The target is the sulfurtransferase complex subunit TusB from a Halieaceae bacterium.

Target sequence: MILHLLHNPALYRDCAALLTEHDTLLLLDDATDDTFIRSLTHLPCAVKVLDSADSRTKGQPLEPQRITVDEWVRLVIAHRHSMTWG

Starting nanobody binder, numbered sequentially along the chain: QVQLQESGGGLVQAGGSLRLSCAASGRTSSLFLTGWFRQAPGKEREFVAAVLSKYGNTYYADSVKGRFTISRDNAKNTVFLQMNSLKPEDTAVYYCAGAKRLHGGLDEDGMDYWGKGTQVTVSS

Predicted starting complex, target first:
């Protein structure tokens, strides 16, 4: 069970290749971009995104759960292993 | 490379207050978080409090919540721990610690940099 922290959309294909149904993908920094999120298709695991002050991503094919900074910290604490992309 | 220097430790009566300072130097822009740990004699080092550099969010161990306040002065790369309502159980060496990114949780394994520590002794 791995928490994947994706900061850079350019690393998405490499990150996605390692995802399992037991993992979680968290989108951060440049990977919170609406255009990038709209490009995502079905993934084998939960997808979460760090919420911004401007949350305009509703109605997309993949709707990541929006989380706060406090929820981000709790996710990292709850996972024994994490991988950082970018 | 980041260097962390603690100050402000000492002897205080139960119910008293102390303010610890942690001055960061070197490549301080690489710090994602700065925090405090403590180690009492014969015990493992434990998390006390942390603050995120960019976001300003703060986190506390349950044992100090409501009594301790962590804060940051960005202009001086300094993090403070205000310790109020001190108890003899708070007696420990207090360490400043920092991390370049949020990894491994808010525990020893998640920290990249450590200060040398400052002694806090709370007398009954």
């Amino acid at each position: 069970m791995i928490l994947h922290l994706l900061h850079n959309p350019a690393l998405y294909r490499d990150c996605a290749a390692l995802l399992t149904e037991h993992d979680t993908l968290l989108l951060l920094d440049d990977a919170t971009d609406d255009t990038f999120i709209r490009s995502l298709t079905h993934l084998p695991c939960a997808v979460k995104v760090l919420d911004s002050a401007d949350s305009r991503t509703k109605g997309q094919p993949l709707e990541p759960q929006r989380i706060t900074v406090d929820e981000w910290v709790r996710l990292v604490i709850a996972h024994r292993h994490s991988m950082t992309w970018g | 490379q980041v260097q962390l220097q603690e100050s402000g430790g000492g002897l205080v009566q139960a119910g008293g207050s102390l303010r610890l300072s942690c001055a960061a130097s070197g490549r301080t822009s690489s710090l994602f978080l700065t925090g405090w740990f403590r180690q009492a004699p014969g015990k493992e080092r434990e998390f006390v409090a942390a603050v995120l550099s960019k976001y300003g969010n703060t986190y506390y161990a349950d044992s100090v919540k409501g009594r301790f306040t962590i804060s940051r002065d960005n202009a001086k790369n300094t993090v403070f721990l205000q310790m109020n309502s001190l108890k003899p159980e708070d007696t420990a060496v207090y360490y400043c610690a920092g991390a370049k990114r949020l990894h491994g949780g808010l525990d020893e394994d998640g920290m990249d940099y450590w200060g040398k520590g400052t002694q806090v002794t709370v007398s009954s």

All structures and binding outcomes here are computed predictions, and none has been measured experimentally.

The first mutant has phenylalanine in place of Tyr55 in CDR2 and tyrosine in place of Arg101 in CDR3. Tyr55 packs against the target's Leu50, Val69 and Trp72, and Arg101 against its Thr84. Relative to the starting design, the pair is predicted to weaken the association. No reliable pose emerges, and either the lost hydroxyl or the lost charge could be responsible.

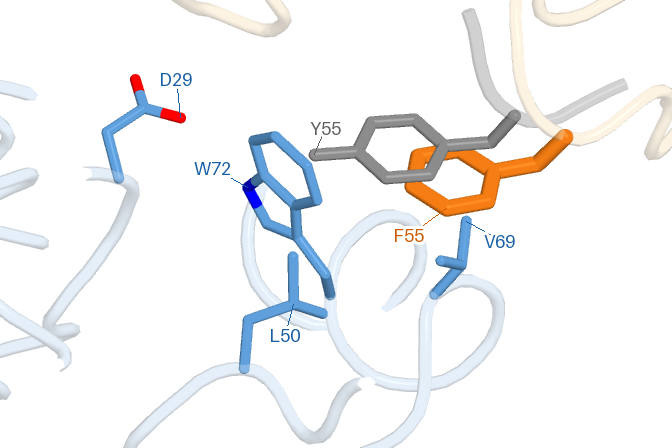
Phenylalanine in place of Tyr55 near target Leu50, Val69 and Trp72, with the old side chain gray, the new one orange and target residues blue. In every panel, a dashed line is a polar contact in that particular model; the discussion ignores those that don't recur across predictions.

Next come arginines in place of Ser53 in CDR2, which has no steady target contact, and Gly104 in CDR3, which grazes the target's Val76. With both, engagement will likely be enhanced, and this mutant becomes the working design. Arg53 remains uninvolved and Arg104 only brushes target Val76 and Arg80, but the backbone of binder His103 gains a hydrogen bond to target Ser82. The benefit may be indirect, through a reshaped loop.

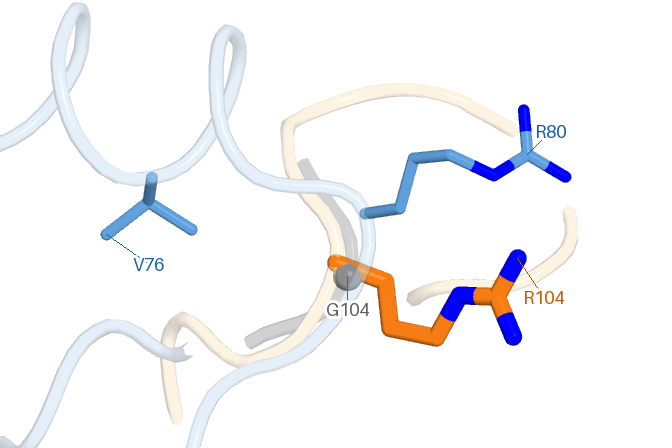
Arginine in place of Gly104, with target Val76 and Arg80.

Threonine in place of His103 tests the residue making that bond. It yields a predicted binder about equivalent to the working design and is not kept. The bond to target Ser82 persists, presumably because a backbone interaction needs no particular side chain.

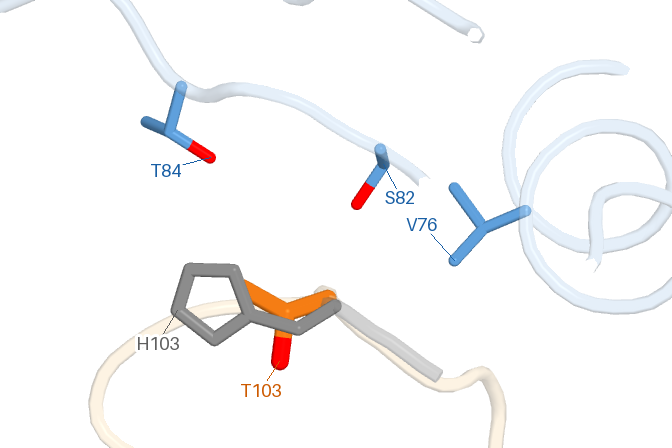
Threonine in place of His103, with target Val76, Ser82 and Thr84.

Phenylalanine in place of Leu106 alters a CDR3 residue resting on the target's Ile77. The change strengthens the modelled association and is carried forward. The ring reaches target Val73 as well as Ile77, probably covering more of this hydrophobic helix face.

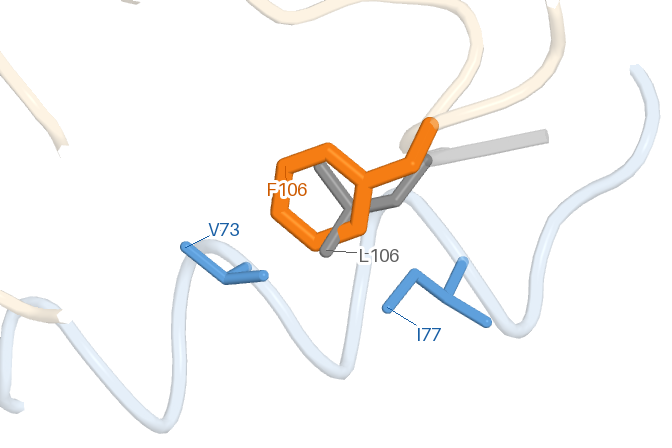
Phenylalanine in place of Leu106, with target Val73 and Ile77.

The following mutant has histidine in place of Tyr55, now against target Val69 and Trp72, and isoleucine in place of Leu102, which lies on target Val73 and Val76. Engagement is expected to be impaired, so the working design stands. Ile102 adds target Trp72 and binder Leu52 gains Val73, but His55 retains only Val69. Binder Asn57 loses target Val69 and its hydrogen bond to Asp70, while Arg101 loses a bond to target His7. The smaller, more polar ring may unsettle CDR2, although the changes cannot be separated.

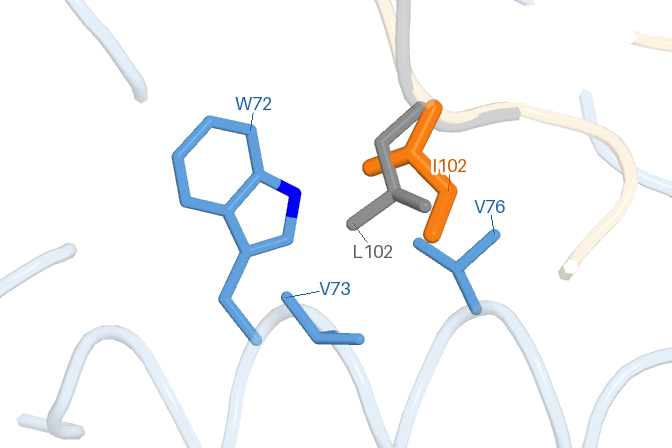
Isoleucine in place of Leu102, with target Trp72, Val73 and Val76.

Another mutant combines phenylalanine in place of Tyr55, arginine in place of Leu102 and asparagine in place of Asp107. The first two sit on the target's hydrophobic patch, while Asp107 has no steady partner. The result is a far poorer predicted binder with no dependable pose, and it is discarded. A charge beside target Val73 and Val76 is one plausible cause.

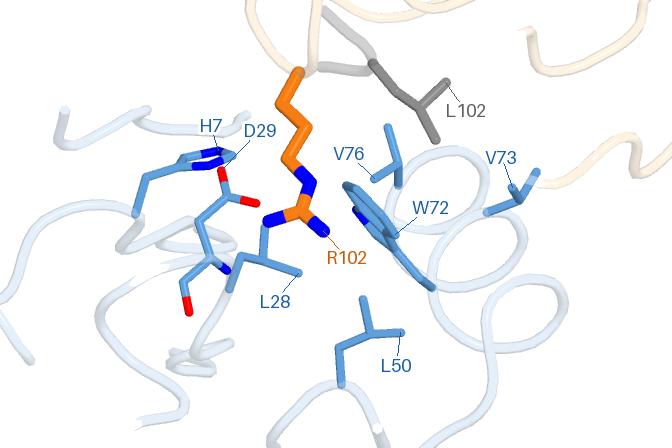
Arginine in place of Leu102, overlaid on the earlier pose, with target Trp72, Val73 and Val76.

Arginine in place of Tyr55 is then paired with histidine in place of Asn57. Both original residues touch target Val69, and Asn57 also hydrogen-bonds to Asp70. The pair greatly weakens the computed association and is dropped. The binder cannot be placed with confidence, perhaps because aromatic packing and a polar anchor are disturbed together.

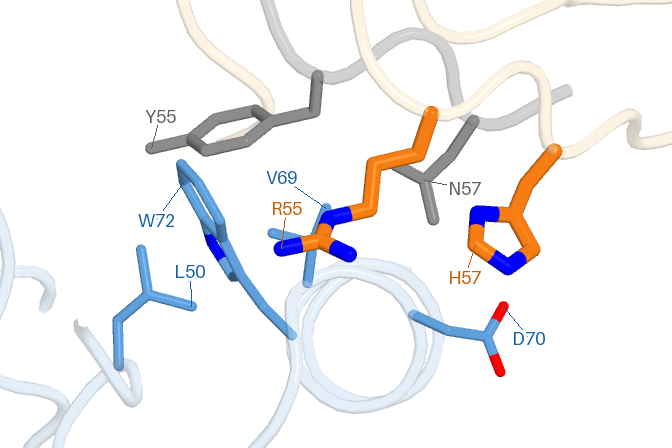
Arginine in place of Tyr55 and histidine in place of Asn57, with target Leu50, Val69, Asp70 and Trp72.

The next changes are leucine in place of Phe32, a CDR1 residue on target Trp72, and methionine in place of Leu102, on target Val73 and Val76. Engagement will likely be enhanced, and both enter the working design. Leu32 keeps Trp72, and Met102 reaches it while holding both valines, although binder Arg101 loses its bond to target His7. The new side chains may fit together better around the tryptophan.

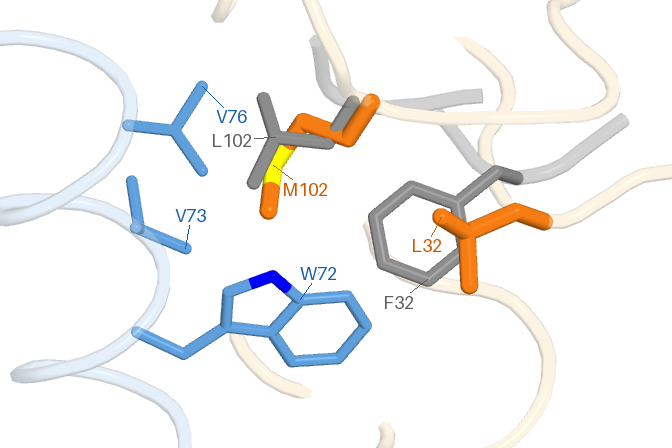
Methionine in place of Leu102 and leucine in place of Phe32, with target Trp72, Val73 and Val76.

Serines are then put in place of Tyr59 and Phe106. Tyr59, in CDR2, hydrogen-bonds to target Asp70 and packs on Val73, while Phe106 covers Val73 and Ile77. This makes a much poorer binder in the model and is not retained. No credible pose remains, probably because serine is too short and polar to cover the helix as the rings do.

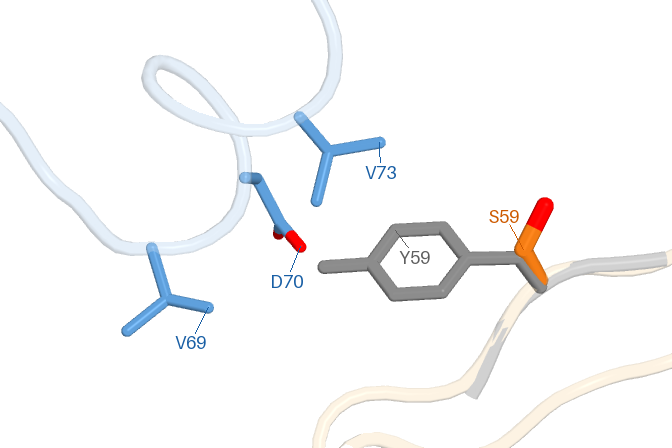
Serine in place of Tyr59, overlaid on the earlier pose, with target Val69, Asp70 and Val73.

A further mutant has valine in place of Tyr55, which spans target Leu50, Val69 and Trp72, and aspartate in place of Asn57, a partner of target Val69 and Asp70. The predicted association is sharply weakened, and neither change is kept. The pose is uncertain, but valine has little reach, and aspartate would likely repel Asp70.

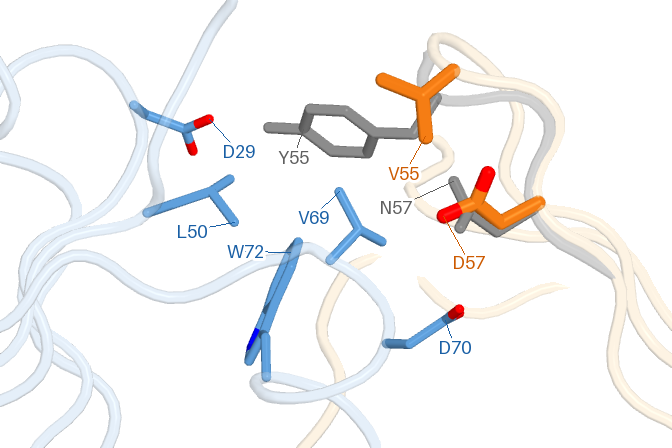
Valine in place of Tyr55 and aspartate in place of Asn57, overlaid on the earlier pose, with target Leu50, Val69, Asp70 and Trp72.

Threonine in place of Leu52, phenylalanine in place of Tyr59 and asparagine in place of Arg101 are tested together. Leu52 skims target Val69 and Val73, and Tyr59 engages Asp70 and Val73. Arg101 lies against target His7 and Thr84 and hydrogen-bonds to the Gly86 backbone. Engagement will likely be severely impaired, leaving the working design unchanged. No trustworthy pose is found. Phenylalanine lacks the hydroxyl to bond with Asp70, and asparagine may fall short of arginine's partners.

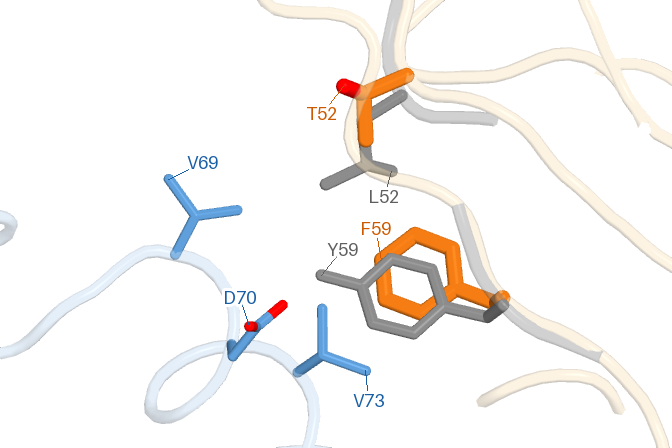
Phenylalanine in place of Tyr59 and threonine in place of Leu52, overlaid on the earlier pose, with target Val69, Asp70 and Val73.

The next mutant carries methionine in place of Thr34, leucine in place of Met102 and serine in place of His103. Thr34 has no stable target contact, Met102 covers target Trp72, Val73 and Val76, and the His103 backbone bonds to Ser82. It is a roughly equivalent predicted binder and is not adopted. All three positions behave as before, while binder Arg101 gains a salt bridge to target Asp29. Leucine thus seems an adequate substitute for methionine at 102.

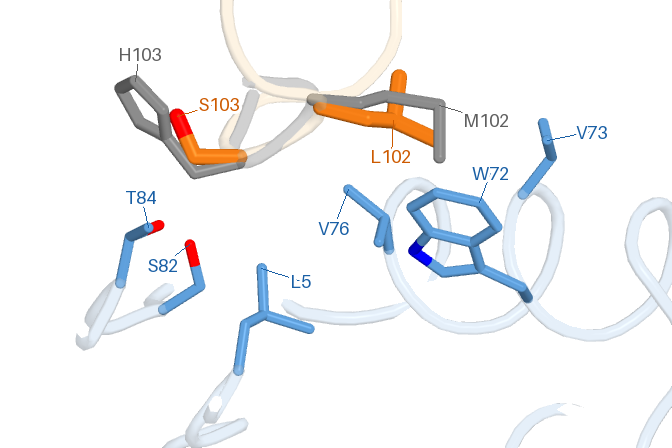
Leucine in place of Met102 and serine in place of His103, with target Trp72, Val73, Val76 and Ser82.

Phenylalanine in place of Met102 and threonine in place of His103 revisit those contacts, alongside tryptophan in place of Phe106, which rests on target Val73 and Ile77. Together they strengthen the computed association and form the new working design. Phe102 holds the target's Val73 and Val76, and Trp106 holds only Ile77. Thr103 packs against target Ser82 and hydrogen-bonds to Thr84, and binder Arg101 forms a salt bridge with Asp29. These polar links may help, but threonine alone made little difference earlier, so the gain cannot be assigned to one change.

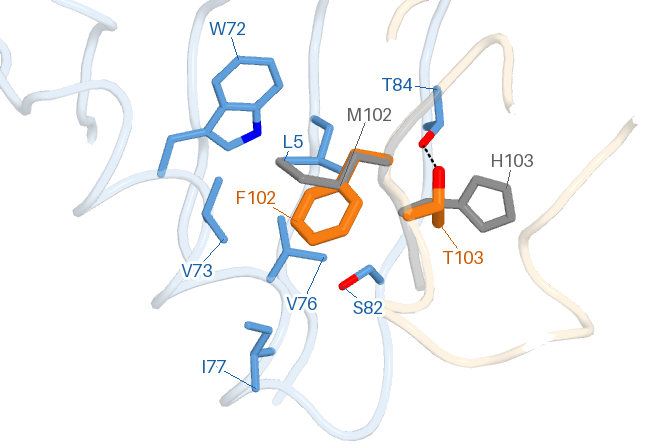
Phenylalanine in place of Met102 and threonine in place of His103, with target Val73, Val76, Ser82 and Thr84.

Methionine in place of Phe102, on the two target valines, is then combined with arginine in place of the unengaged Asp107. Engagement is expected to be essentially preserved, and the working design stays. Met102 regains target Trp72, Trp106 reaches Val73, and Arg107 brushes Arg80. Binder Lys54 takes over from Arg101 in the salt bridge to target Asp29. Position 102 apparently accepts either hydrophobic shape.

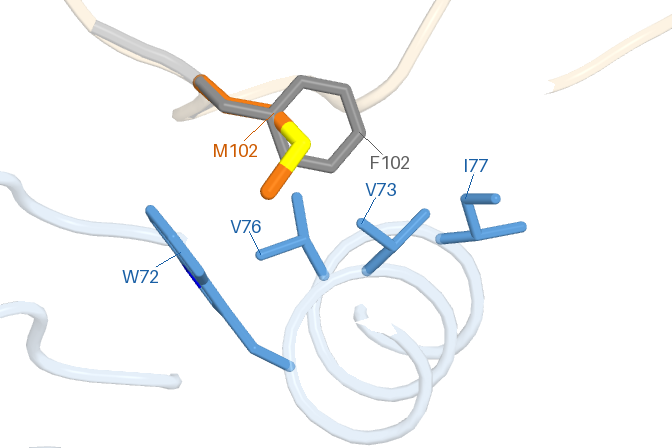
Methionine in place of Phe102, with target Trp72, Val73 and Val76.

Arginine in place of Tyr55 now accompanies isoleucine in place of Arg101. Tyr55 covers target Leu50, Val69 and Trp72, while Arg101 engages His7, Asp29, Thr84 and Gly86. The mutant is a far poorer predicted binder, lacks a reliable pose and is set aside. The likely mismatch is twofold, with a charge on a hydrophobic patch and a hydrocarbon among polar partners.

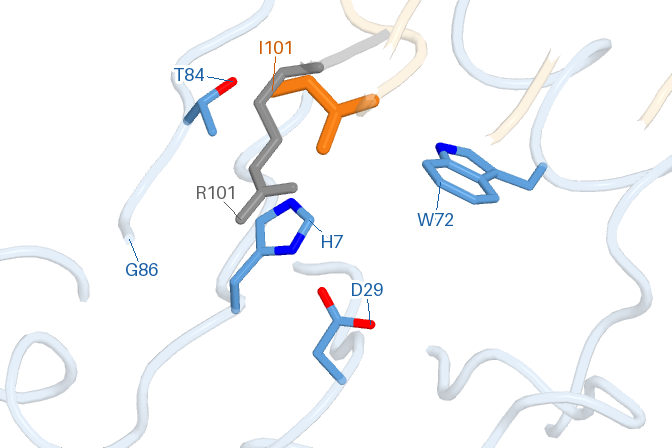
Isoleucine in place of Arg101, with target His7, Asp29, Thr84 and Gly86.

Histidine in place of Tyr55 is next joined by aspartate in place of Phe102, both at sites on the target's hydrophobic face. The modelled association weakens greatly, and the changes are dropped. No convincing pose is obtained. Burying a carboxylate against target Val73 and Val76 is probably costly, and histidine may add to the loss.

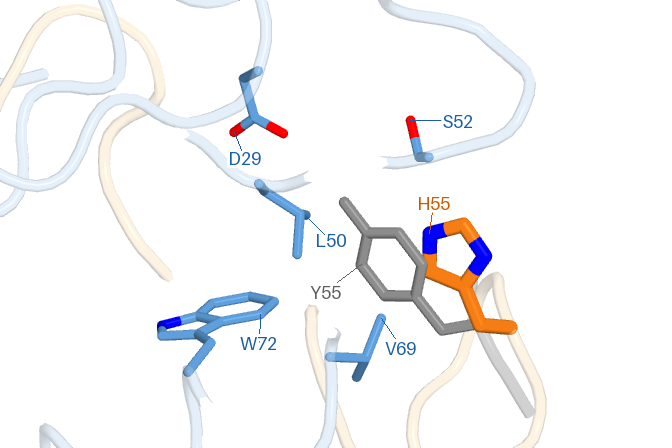
Histidine in place of Tyr55, overlaid on the earlier pose, with target Leu50, Val69 and Trp72.

Isoleucine in place of Leu32, on target Trp72, is paired with aspartate in place of Tyr59, the partner of target Asp70 and Val73. Engagement will likely be greatly impaired, and neither is retained. Ile32 keeps Trp72 and binder Phe102 gains it, but Asp59 loses the hydrogen bond and merely grazes target Val73 and Ile77. Binder Arg101 also loses its salt bridge. A short acid near Asp70 is the likelier cause.

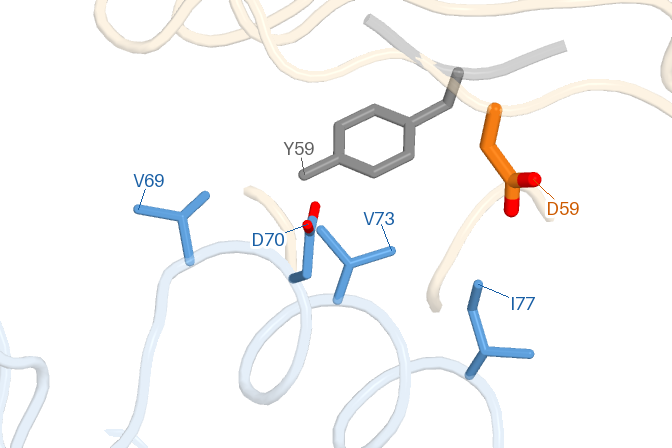
Aspartate in place of Tyr59, with target Val69, Asp70, Val73 and Ile77.

The best design overall carries Leu32, Arg53, Phe102, Thr103, Arg104 and Trp106. It is predicted to bind far better than the starting nanobody, with moderate confidence in its interface.

Final sequence: QVQLQESGGGLVQAGGSLRLSCAASGRTSSLLLTGWFRQAPGKEREFVAAVLRKYGNTYYADSVKGRFTISRDNAKNTVFLQMNSLKPEDTAVYYCAGAKRFTRGWDEDGMDYWGKGTQVTVSS

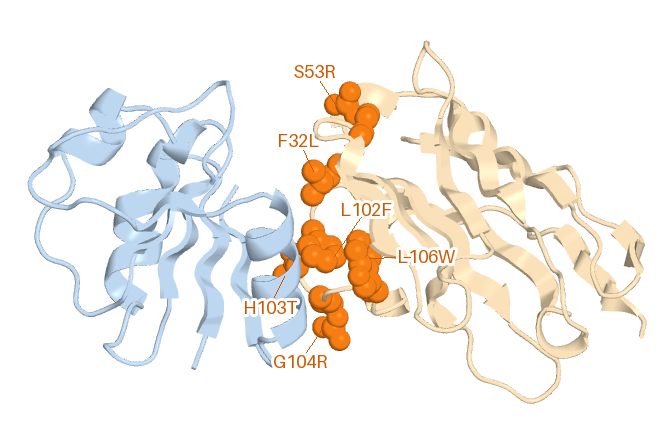
The final complex, with the target pale blue, the binder pale orange and side chains that differ from the start as orange spheres.

The predictions favor hydrophobic cover over the target helix spanning Val69 to Ile77. On the binder, this means leucine at 32 against target Trp72, phenylalanine or methionine at 102 over Val73 and Val76, and an aromatic ring at 106 on Ile77. They also favor keeping Tyr55 on target Leu50, Val69 and Trp72, Asn57 and Tyr59 as hydrogen-bond partners for Asp70, and Arg101 among His7, Asp29, Thr84 and Gly86. Every mutant altering one of these four binder residues fares worse, although none is changed alone. Position 103 is more tolerant, with threonine able to bond to target Thr84. The features to avoid appear to be charges on the hydrophobic face, acids near target Asp70, and small side chains in place of the rings at 55, 59 and 106.